# Nanobody variants against a nuclear transport factor 2 family protein

Target, a nuclear transport factor 2 family protein from Gammaproteobacteria: MSLEQRIARLEALEAIRQLKHRYLNACDLKQTEDIADCFAEGEVLIDYGPLGVFRERDSFVALYRELACHARVIDLHHGANPEIELLSEDEAQGRWALWYFNLDGETGATRQLGGFYQDRYRRVGGQWKIVATCFAAHSEVTRS

Starting nanobody, numbered sequentially along its chain: EVQLVESGGGLVQAGGSLRLSCVASGITISGHIMAWYRQPPGNERDWVATIAGELSFYADSVKGRFTVSRDNAKNTLYLQMNSLEPEDTATYYCWDYQEQIWGQGTLVTVSS

Backbone model:
Amino acid sequence: MSLEQRIARLEALEAIRQLKHRYLNACDLKQTEDIADCFAEGEVLIDYGPLGVFRERDSFVALYRELACHARVIDLHHGANPEIELLSEDEAQGRWALWYFNLDGETGATRQLGGFYQDRYRRVGGQWKIVATCFAAHSEVTRS
Amino acid sequence: EVQLVESGGGLVQAGGSLRLSCVASGITISGHIMAWYRQPPGNERDWVATIAGELSFYADSVKGRFTVSRDNAKNTLYLQMNSLEPEDTATYYCWDYQEQIWGQGTLVTVSS
């Protein structure tokens, strides 16, 4: 493997980490255009359990707007411990731990969620995009 | 006590229709994100539909045949199921996102 190929692989890994971080931050900051931009156009898989299964990004972003884009919804998503595998020059997959915290700004109630993302990524036009993301909850605590 | 109670299940012939109800008590569901799931015999729960504000979303298998709706005055979520197929046989559950609770389920059986 050439030095150029080795550098390209490291750059791809970092770009994928930045992509996932950007997605989680955009969710927390309620930046719905940035959320959409993290996903590929066309067919994707977004499987978020009780919230549903979405086959294109705009349907998910519309739900997200109704779910989270209110002042009372105060979210923080900490994605960590990524295990990212490059499958090809343009395809990758990753597993991320999630620690999620929500505060209801009107009642003071809190919710914590622990779980894992199983993601797939594709490089499209020189940019890495999410083409599949599936979340499975492992733990949840709600405090009033 | 917060509860979701489904009703309206039963036996129906293929091609028929049913309307499921999910009555909420102890909470007001106006403005909540709510969903219907179904569990076919011997299988895991599958997502069916979600309602969020004026938006509704459907699994591919039910799109065009099922309609989710809400009557805030009755604190009730509905699932209108048309053109039923044997593959729609399942126990149907409603779910409230904000409260993180499930109903008890109502059985729908679609015969050939």
């Amino acid at each position: 493997m050439s030095l150029e190929q080795r550098i390209a692989r490291l750059e791809a890994l970092e770009a994928i980490r930045q992509l996932k971080h950007r997605y989680l931050n955009a969710c927390d900051l309620k930046q719905t255009e940035d959320i959409a931009d993290c996903f590929a156009e066309g067919e994707v898989l977004i499987d978020y359990g009780p919230l549903g299964v979405f086959r294109e990004r705009d349907s998910f972003v519309a739900l997200y707007r109704e779910l989270a884009c209110h002042a009372r919804v105060i979210d923080l998503h900490h994605g960590a411990n990524p295990e990212i595998e490059l499958l090809s020059e343009d395809e990758a997959q990753g597993r991320w731990a999630l620690w999620y915290f929500n505060l209801d700004g009107e009642t003071g109630a809190t919710r914590q969620l622990g779980g894992f993302y199983q993601d797939r990524y594709r490089r499209v036009g020189g940019q890495w995009k999410i083409v599949a993301t599936c979340f499975a909850a492992h733990s949840e605590v709600t405090r009033s | 006590e917060v509860q979701l109670v489904e009703s309206g299940g039963g036996l129906v012939q293929a091609g028929g229709s049913l309307r499921l109800s999910c009555v909420a008590s102890g909470i007001t569901i106006s403005g909540h994100i709510m969903a219907w799931y179904r569990q076919p015999p011997g299988n895991e729960r599958d997502w069916v539909a979600t309602i969020a504000g004026e938006l509704s979303f459907y699994a591919d298998s039910v799109k065009g045949r099922f309609t989710v709706s809400r009557d805030n005055a009755k604190n009730t979520l509905y699932l209108q199921m048309n053109s039923l197929e044997p593959e729609d046989t399942a126990t149907y559950y409603c779910w409230d996102y904000q409260e993180q609770i499930w109903g008890q389920g109502t059985l729908v059986t679609v015969s050939s």

All structures and changes in binding were predicted by computation, and none was checked by experiment.

## CDR2 and the central hydrophobic contacts

The first variant was A52R/F57N/W95F. In CDR2, Ala52 had rested against target Glu66 and Phe57 against target Phe54, Ser59 and Leu63, while CDR3 Trp95 lay on target Pro50. Predicted binding was weaker than for the starting design. No reliable pose emerged, and although lost aromatic surface may have mattered, no single swap could be blamed.

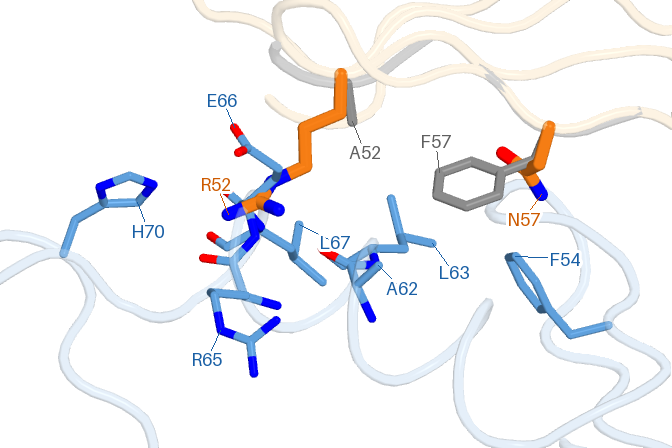
F57N and A52R overlaid on the earlier pose near target Phe54, Leu63 and Glu66, with old side chains gray, new ones orange and target residues blue. Throughout, dashed lines are the polar contacts of just the one model drawn; the text counts only contacts that most of the models share.

I33F/G53F/Y97G altered all three loops. Ile33 had contacted target Leu63 and Leu67, and Gly53 had grazed target Glu66. Tyr97 had touched target Leu51 and Leu67 and hydrogen-bonded to target Arg111. The calculation disfavored the variant and left its placement uncertain. The added rings may have crowded the target helix while glycine left a gap.

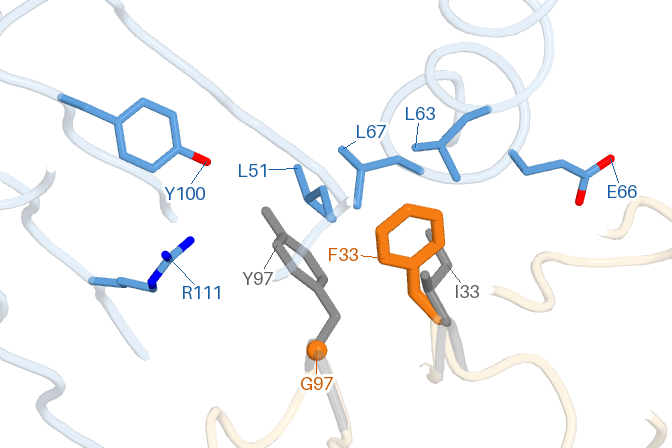
I33F and Y97G overlaid on the earlier pose near target Leu51, Leu63, Leu67 and Arg111.

I33L changed only the branching of the CDR1 side chain that met target Leu63 and Leu67. Predicted binding was essentially unchanged, and the starting sequence remained the working design. Leucine kept those contacts and reached target Leu51, but binder Thr50 lost its hydrogen bond to the Leu51 backbone, so gain and loss may have cancelled.

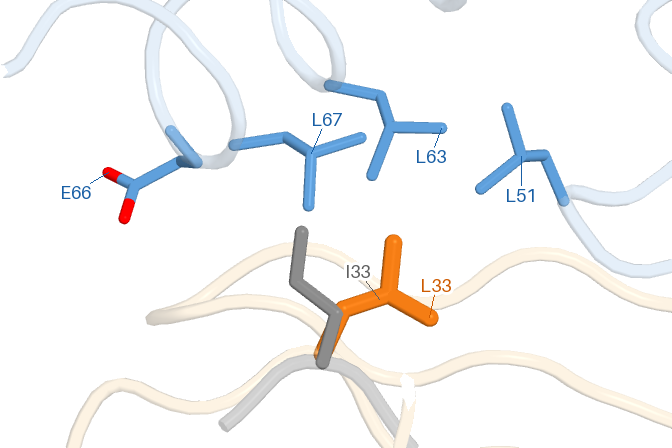
I33L beside target Leu51, Leu63 and Leu67.

## CDR3, CDR1 and the target's arginines

T28H/Q98M/E99D replaced one CDR1 and two CDR3 residues, none in steady contact with the target. The calculation strongly favored this variant, which became the working design. Met98 settled against target His70, Arg72 and Val73 and made a backbone hydrogen bond to Arg72. Asp99 formed a salt bridge with that arginine, despite the like charge of nearby target Asp104. Binder Gly31 gained a backbone hydrogen bond to target His70, while His28 made no lasting contact. Methionine's flexible nonpolar chain and aspartate's short reach plausibly suited this patch, though the swaps were not tested separately.

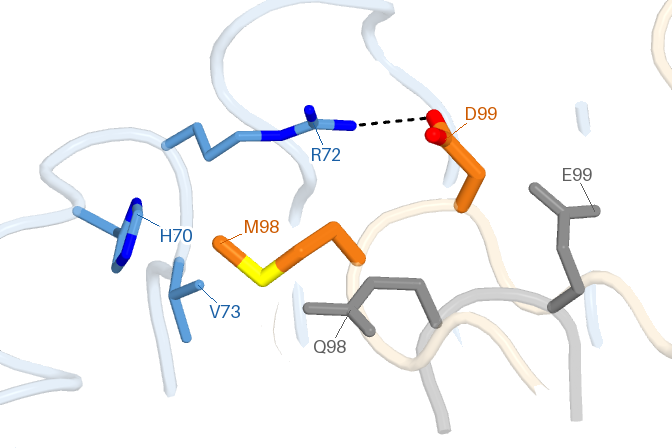
Q98M and E99D beside target His70, Arg72 and Val73.

Q100R replaced the CDR3 glutamine that lay against target Arg111. Predicted binding was much weaker, and the complex could not be modelled with confidence. Repulsion between the new positive charge and Arg111 was a likely cause.

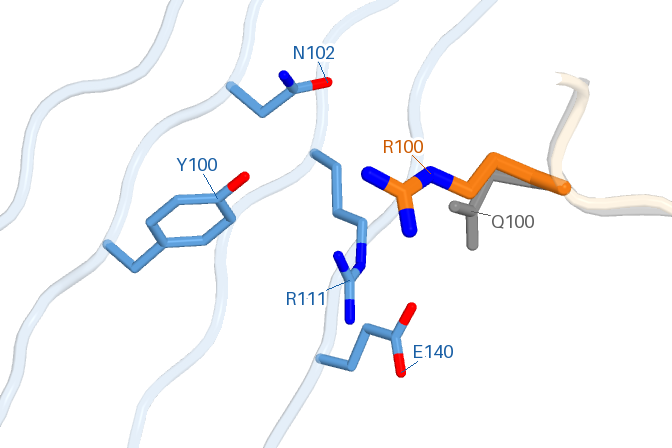
Q100R near target Tyr100, Arg111 and Glu140.

I29F/H32N/Q100R combined that swap with two in CDR1, where Ile29 had no persistent contact and His32 only brushed target Arg72. This variant was heavily disfavored by the calculation and had no dependable pose. Q100R alone could have accounted for the result, leaving the effect of the CDR1 swaps unknown.

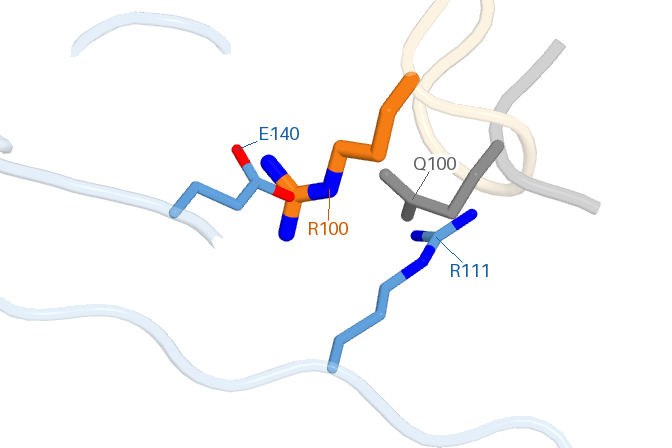
Q100R, from I29F/H32N/Q100R, near target Arg111 and Glu140.

S30I/H32N/Q100R instead changed Ser30, which also lacked a steady contact, along with the residues beside target Arg72 and Arg111. Predicted binding was again far weaker, with no clear placement. Because Q100R was present, the result said little about either CDR1 position.

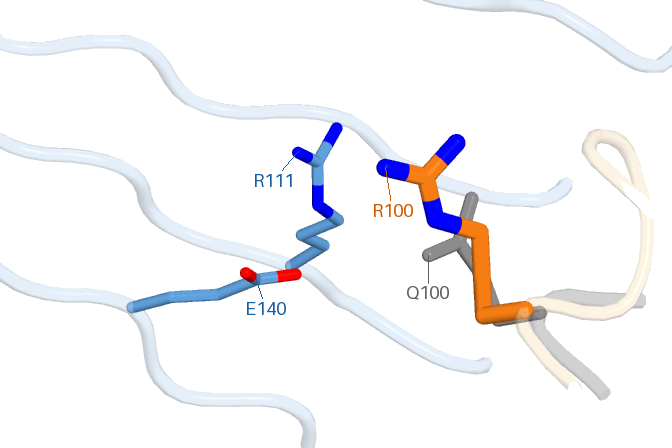
Q100R, from S30I/H32N/Q100R, near target Arg111 and Glu140.

H32N was then made alone, removing the ring that skimmed target Arg72. The calculation strongly disfavored it and produced no trustworthy pose. So faint a contact did not explain the loss, but the histidine may have helped shape CDR1.

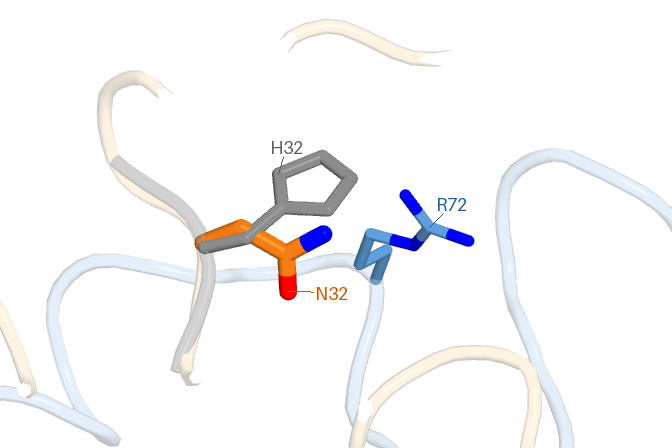
H32N overlaid on the earlier pose near target Arg72.

## Along the target helix and Leu51

G53Q/L55D/F57Y made CDR2 more polar. Gly53 had been just within reach of target Glu66, Leu55 had covered target Ala62, and Phe57 had met target Phe54, Ser59 and Leu63. Predicted binding was much weaker and the pose unresolved. Polar groups probably suited this largely nonpolar patch poorly, and Asp55 may also have been repelled by target Glu66.

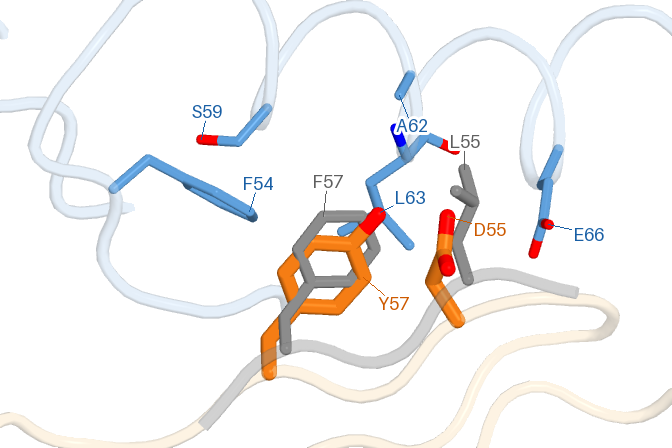
F57Y and L55D near target Phe54, Ala62, Leu63 and Glu66.

Y97H exchanged the CDR3 ring that rested on target Leu51. The swap was sharply disfavored by the calculation, and its contacts could not be established. The smaller, more polar histidine presumably covered the leucine less well than tyrosine had.

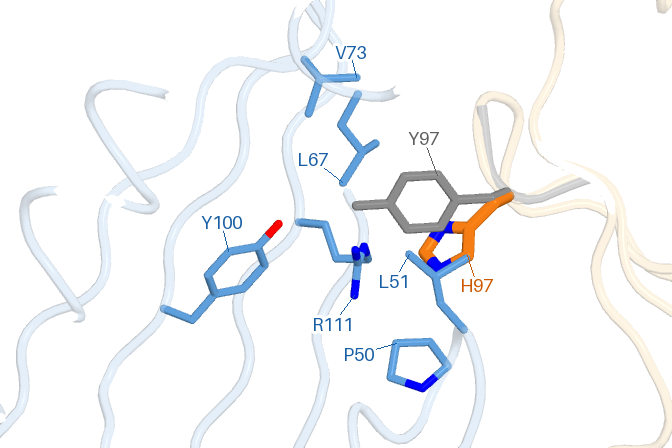
Y97H overlaid on the earlier pose near target Leu51, Leu67 and Arg111.

A52Y put a large ring where a methyl group had touched target Glu66. Predicted binding became far weaker, without a credible pose. Together with the earlier variant containing A52R, this suggested little room between CDR2 and the helix.

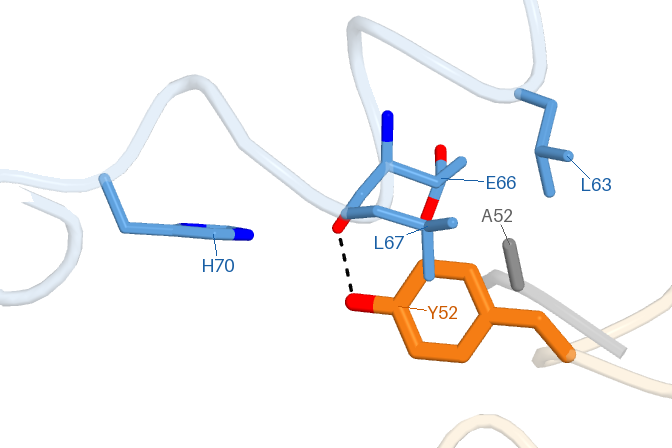
A52Y near target Leu63, Glu66 and Leu67.

L55V/Y97W/D99E kept each side chain's chemical class but changed its size. Leu55 had contacted target Ala62, Tyr97 target Leu51, and Asp99 had paired with target Arg72. The calculation weighed heavily against the variant and could not place it reliably. Shape may have mattered as much as chemistry, although the individual effects were unresolved.

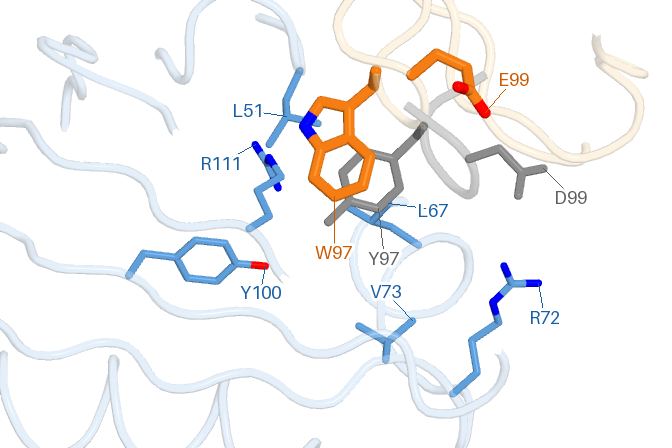
Y97W and D99E near target Leu51, Leu67 and Arg72.

L55Y/F57D/Q100S replaced the leucine on target Ala62, the phenylalanine on target Phe54, Ser59 and Leu63, and the glutamine on target Arg111. Predicted binding was much weaker, and no firm pose was found. Burying aspartate in place of a hydrophobic ring would be costly, but the other swaps may have contributed.

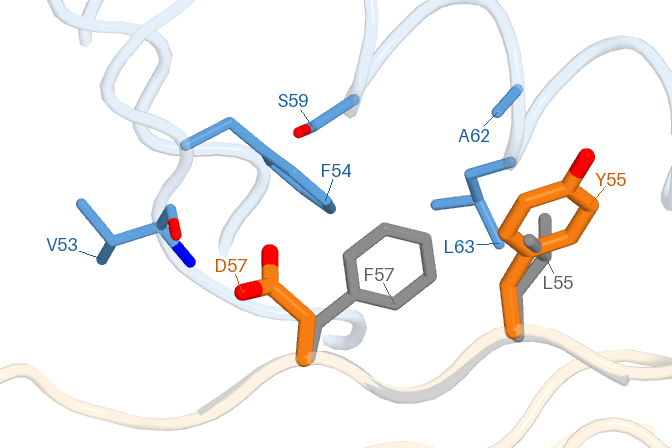
F57D and L55Y overlaid on the earlier pose near target Phe54, Ala62 and Leu63.

## CDR1 and the neighboring loops

G31D/L55K/D99Y altered the glycine whose backbone bonded to target His70, the leucine against target Ala62, and the aspartate bridging to target Arg72. It was strongly disfavored by the calculation, with an uncertain pose. Tyrosine could not supply the salt bridge, and the new charges may have disturbed the other two sites.

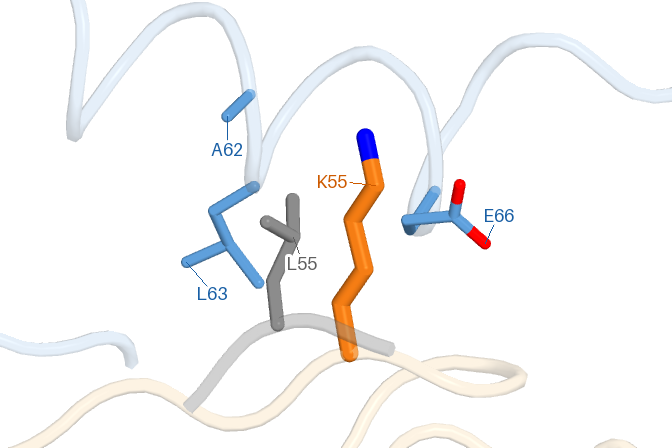
L55K near target Ala62, Leu63 and Glu66.

G31T/F57Y/M98D changed the same glycine, the ring beside target Phe54, Ser59 and Leu63, and the methionine lying on target His70, Arg72 and Val73. Predicted binding was far weaker and the model unreliable. Possible causes included lost methionine packing, a buried hydroxyl and reduced backbone freedom at position 31.

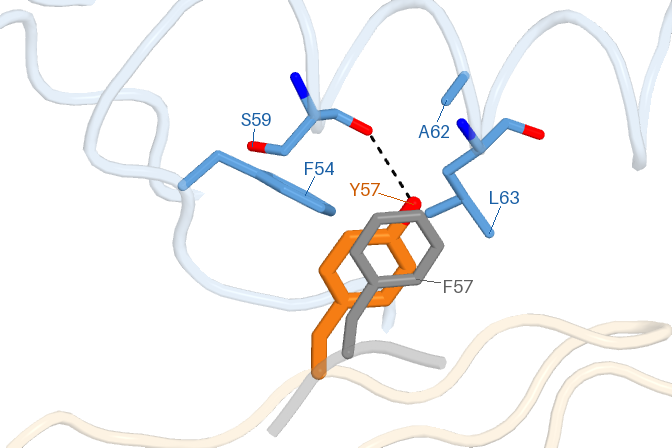
F57Y near target Phe54, Ser59 and Leu63.

I33L/A52M/G53S involved Ile33, which now contacted target Leu67, and the small residues Ala52 and Gly53 facing target Glu66. The calculation disfavored it by a wide margin and settled on no convincing pose. Since I33L had been neutral in the starting design, the added CDR2 bulk was the likelier cause, consistent with A52Y.

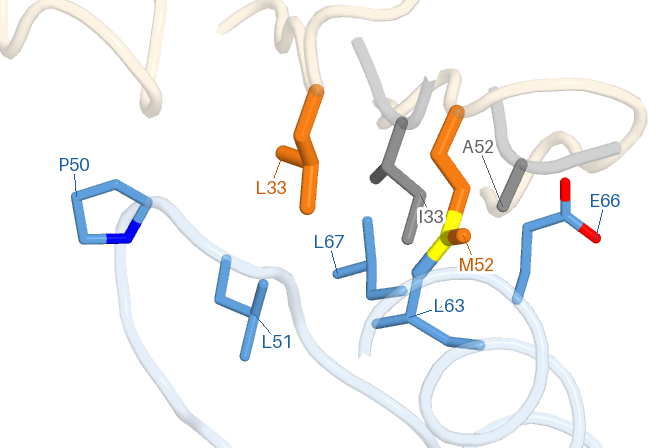
A52M and I33L near target Leu63, Glu66 and Leu67.

S30I, on its own, replaced a CDR1 serine that had no stable target contact. Predicted binding was much stronger, and this variant became the working design. Ile30 made no steady contact either, but binder Ile33 and framework Trp47 both gained packing against target Leu51. The effect therefore appeared indirect, perhaps arising from a better-positioned CDR1.

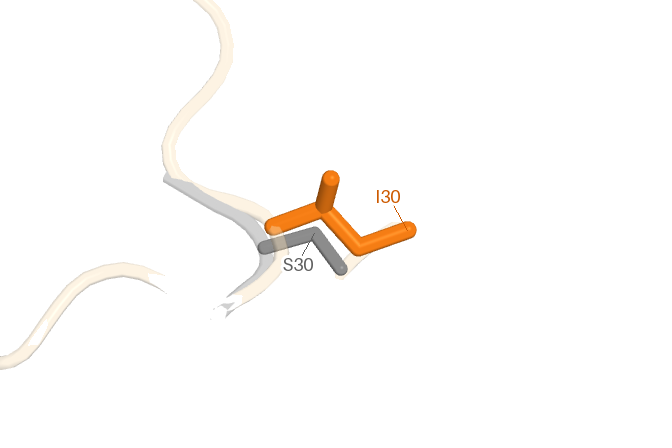
S30I, with no target residue close enough to be drawn.

G31L/I33L/Y97N replaced Gly31, hydrogen-bonded to target His70, along with Ile33 and Tyr97. Both had touched target Leu51 and Leu67, and Ile33 also His70. The variant was strongly disfavored by the calculation and lacked a well-defined pose. Losing the tyrosine's ring or the glycine's flexibility could have been responsible.

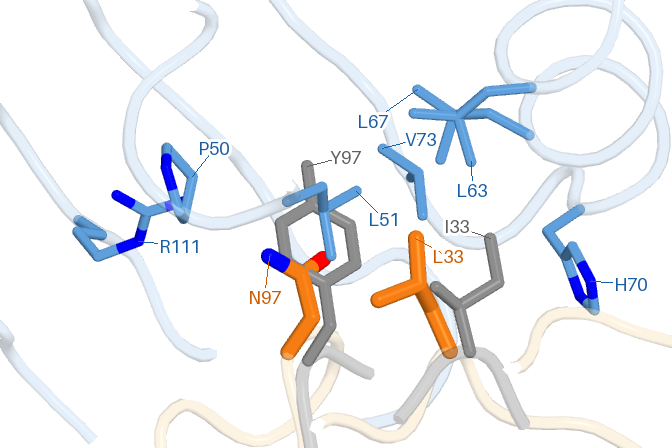
Y97N and I33L overlaid on the earlier pose near target Leu51, Leu67 and His70.

## The resulting interface

The best design carried T28H/S30I/Q98M/E99D. Its interface was modelled with confidence, and its predicted binding was much stronger than that of the starting nanobody.

Final sequence: EVQLVESGGGLVQAGGSLRLSCVASGIHIIGHIMAWYRQPPGNERDWVATIAGELSFYADSVKGRFTVSRDNAKNTLYLQMNSLEPEDTATYYCWDYMDQIWGQGTLVTVSS

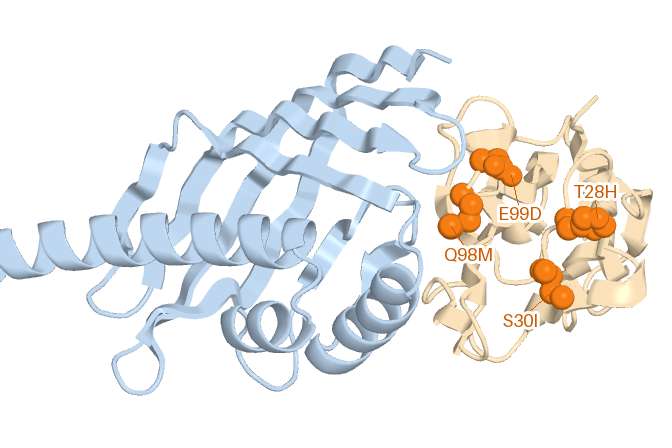
The whole final complex, with the target pale blue, the binder pale orange and side chains that differ from the start as orange spheres.

The predictions favored hydrophobic cover over the target's Pro50 loop and the adjacent helix. Binder Ile33 and Tyr97 shared target Leu51 and Leu67, Trp95 lay on target Pro50, Leu55 on target Ala62, and Phe57 on target Phe54, Ser59 and Leu63. In the framework, whose residues were never varied, Trp47 added packing, Tyr37 bonded to the target backbone and Asp60 paired with target Arg55. CDR2 Thr50 also bonded to the backbone.

Around target His70 and Arg72, the favored combination was a flexible nonpolar Met98, a short acidic Asp99 and the backbone of Gly31. Ile30 and His32 were preferred despite making little or no contact.

Single swaps argued against a large side chain at binder position 52, histidine at 97, asparagine at 32 and arginine at 100, beside target Arg111. Less certainly, because they came only in combinations, the predictions discouraged replacing Gly31 or Gly53 and putting polar residues at positions 55 and 57.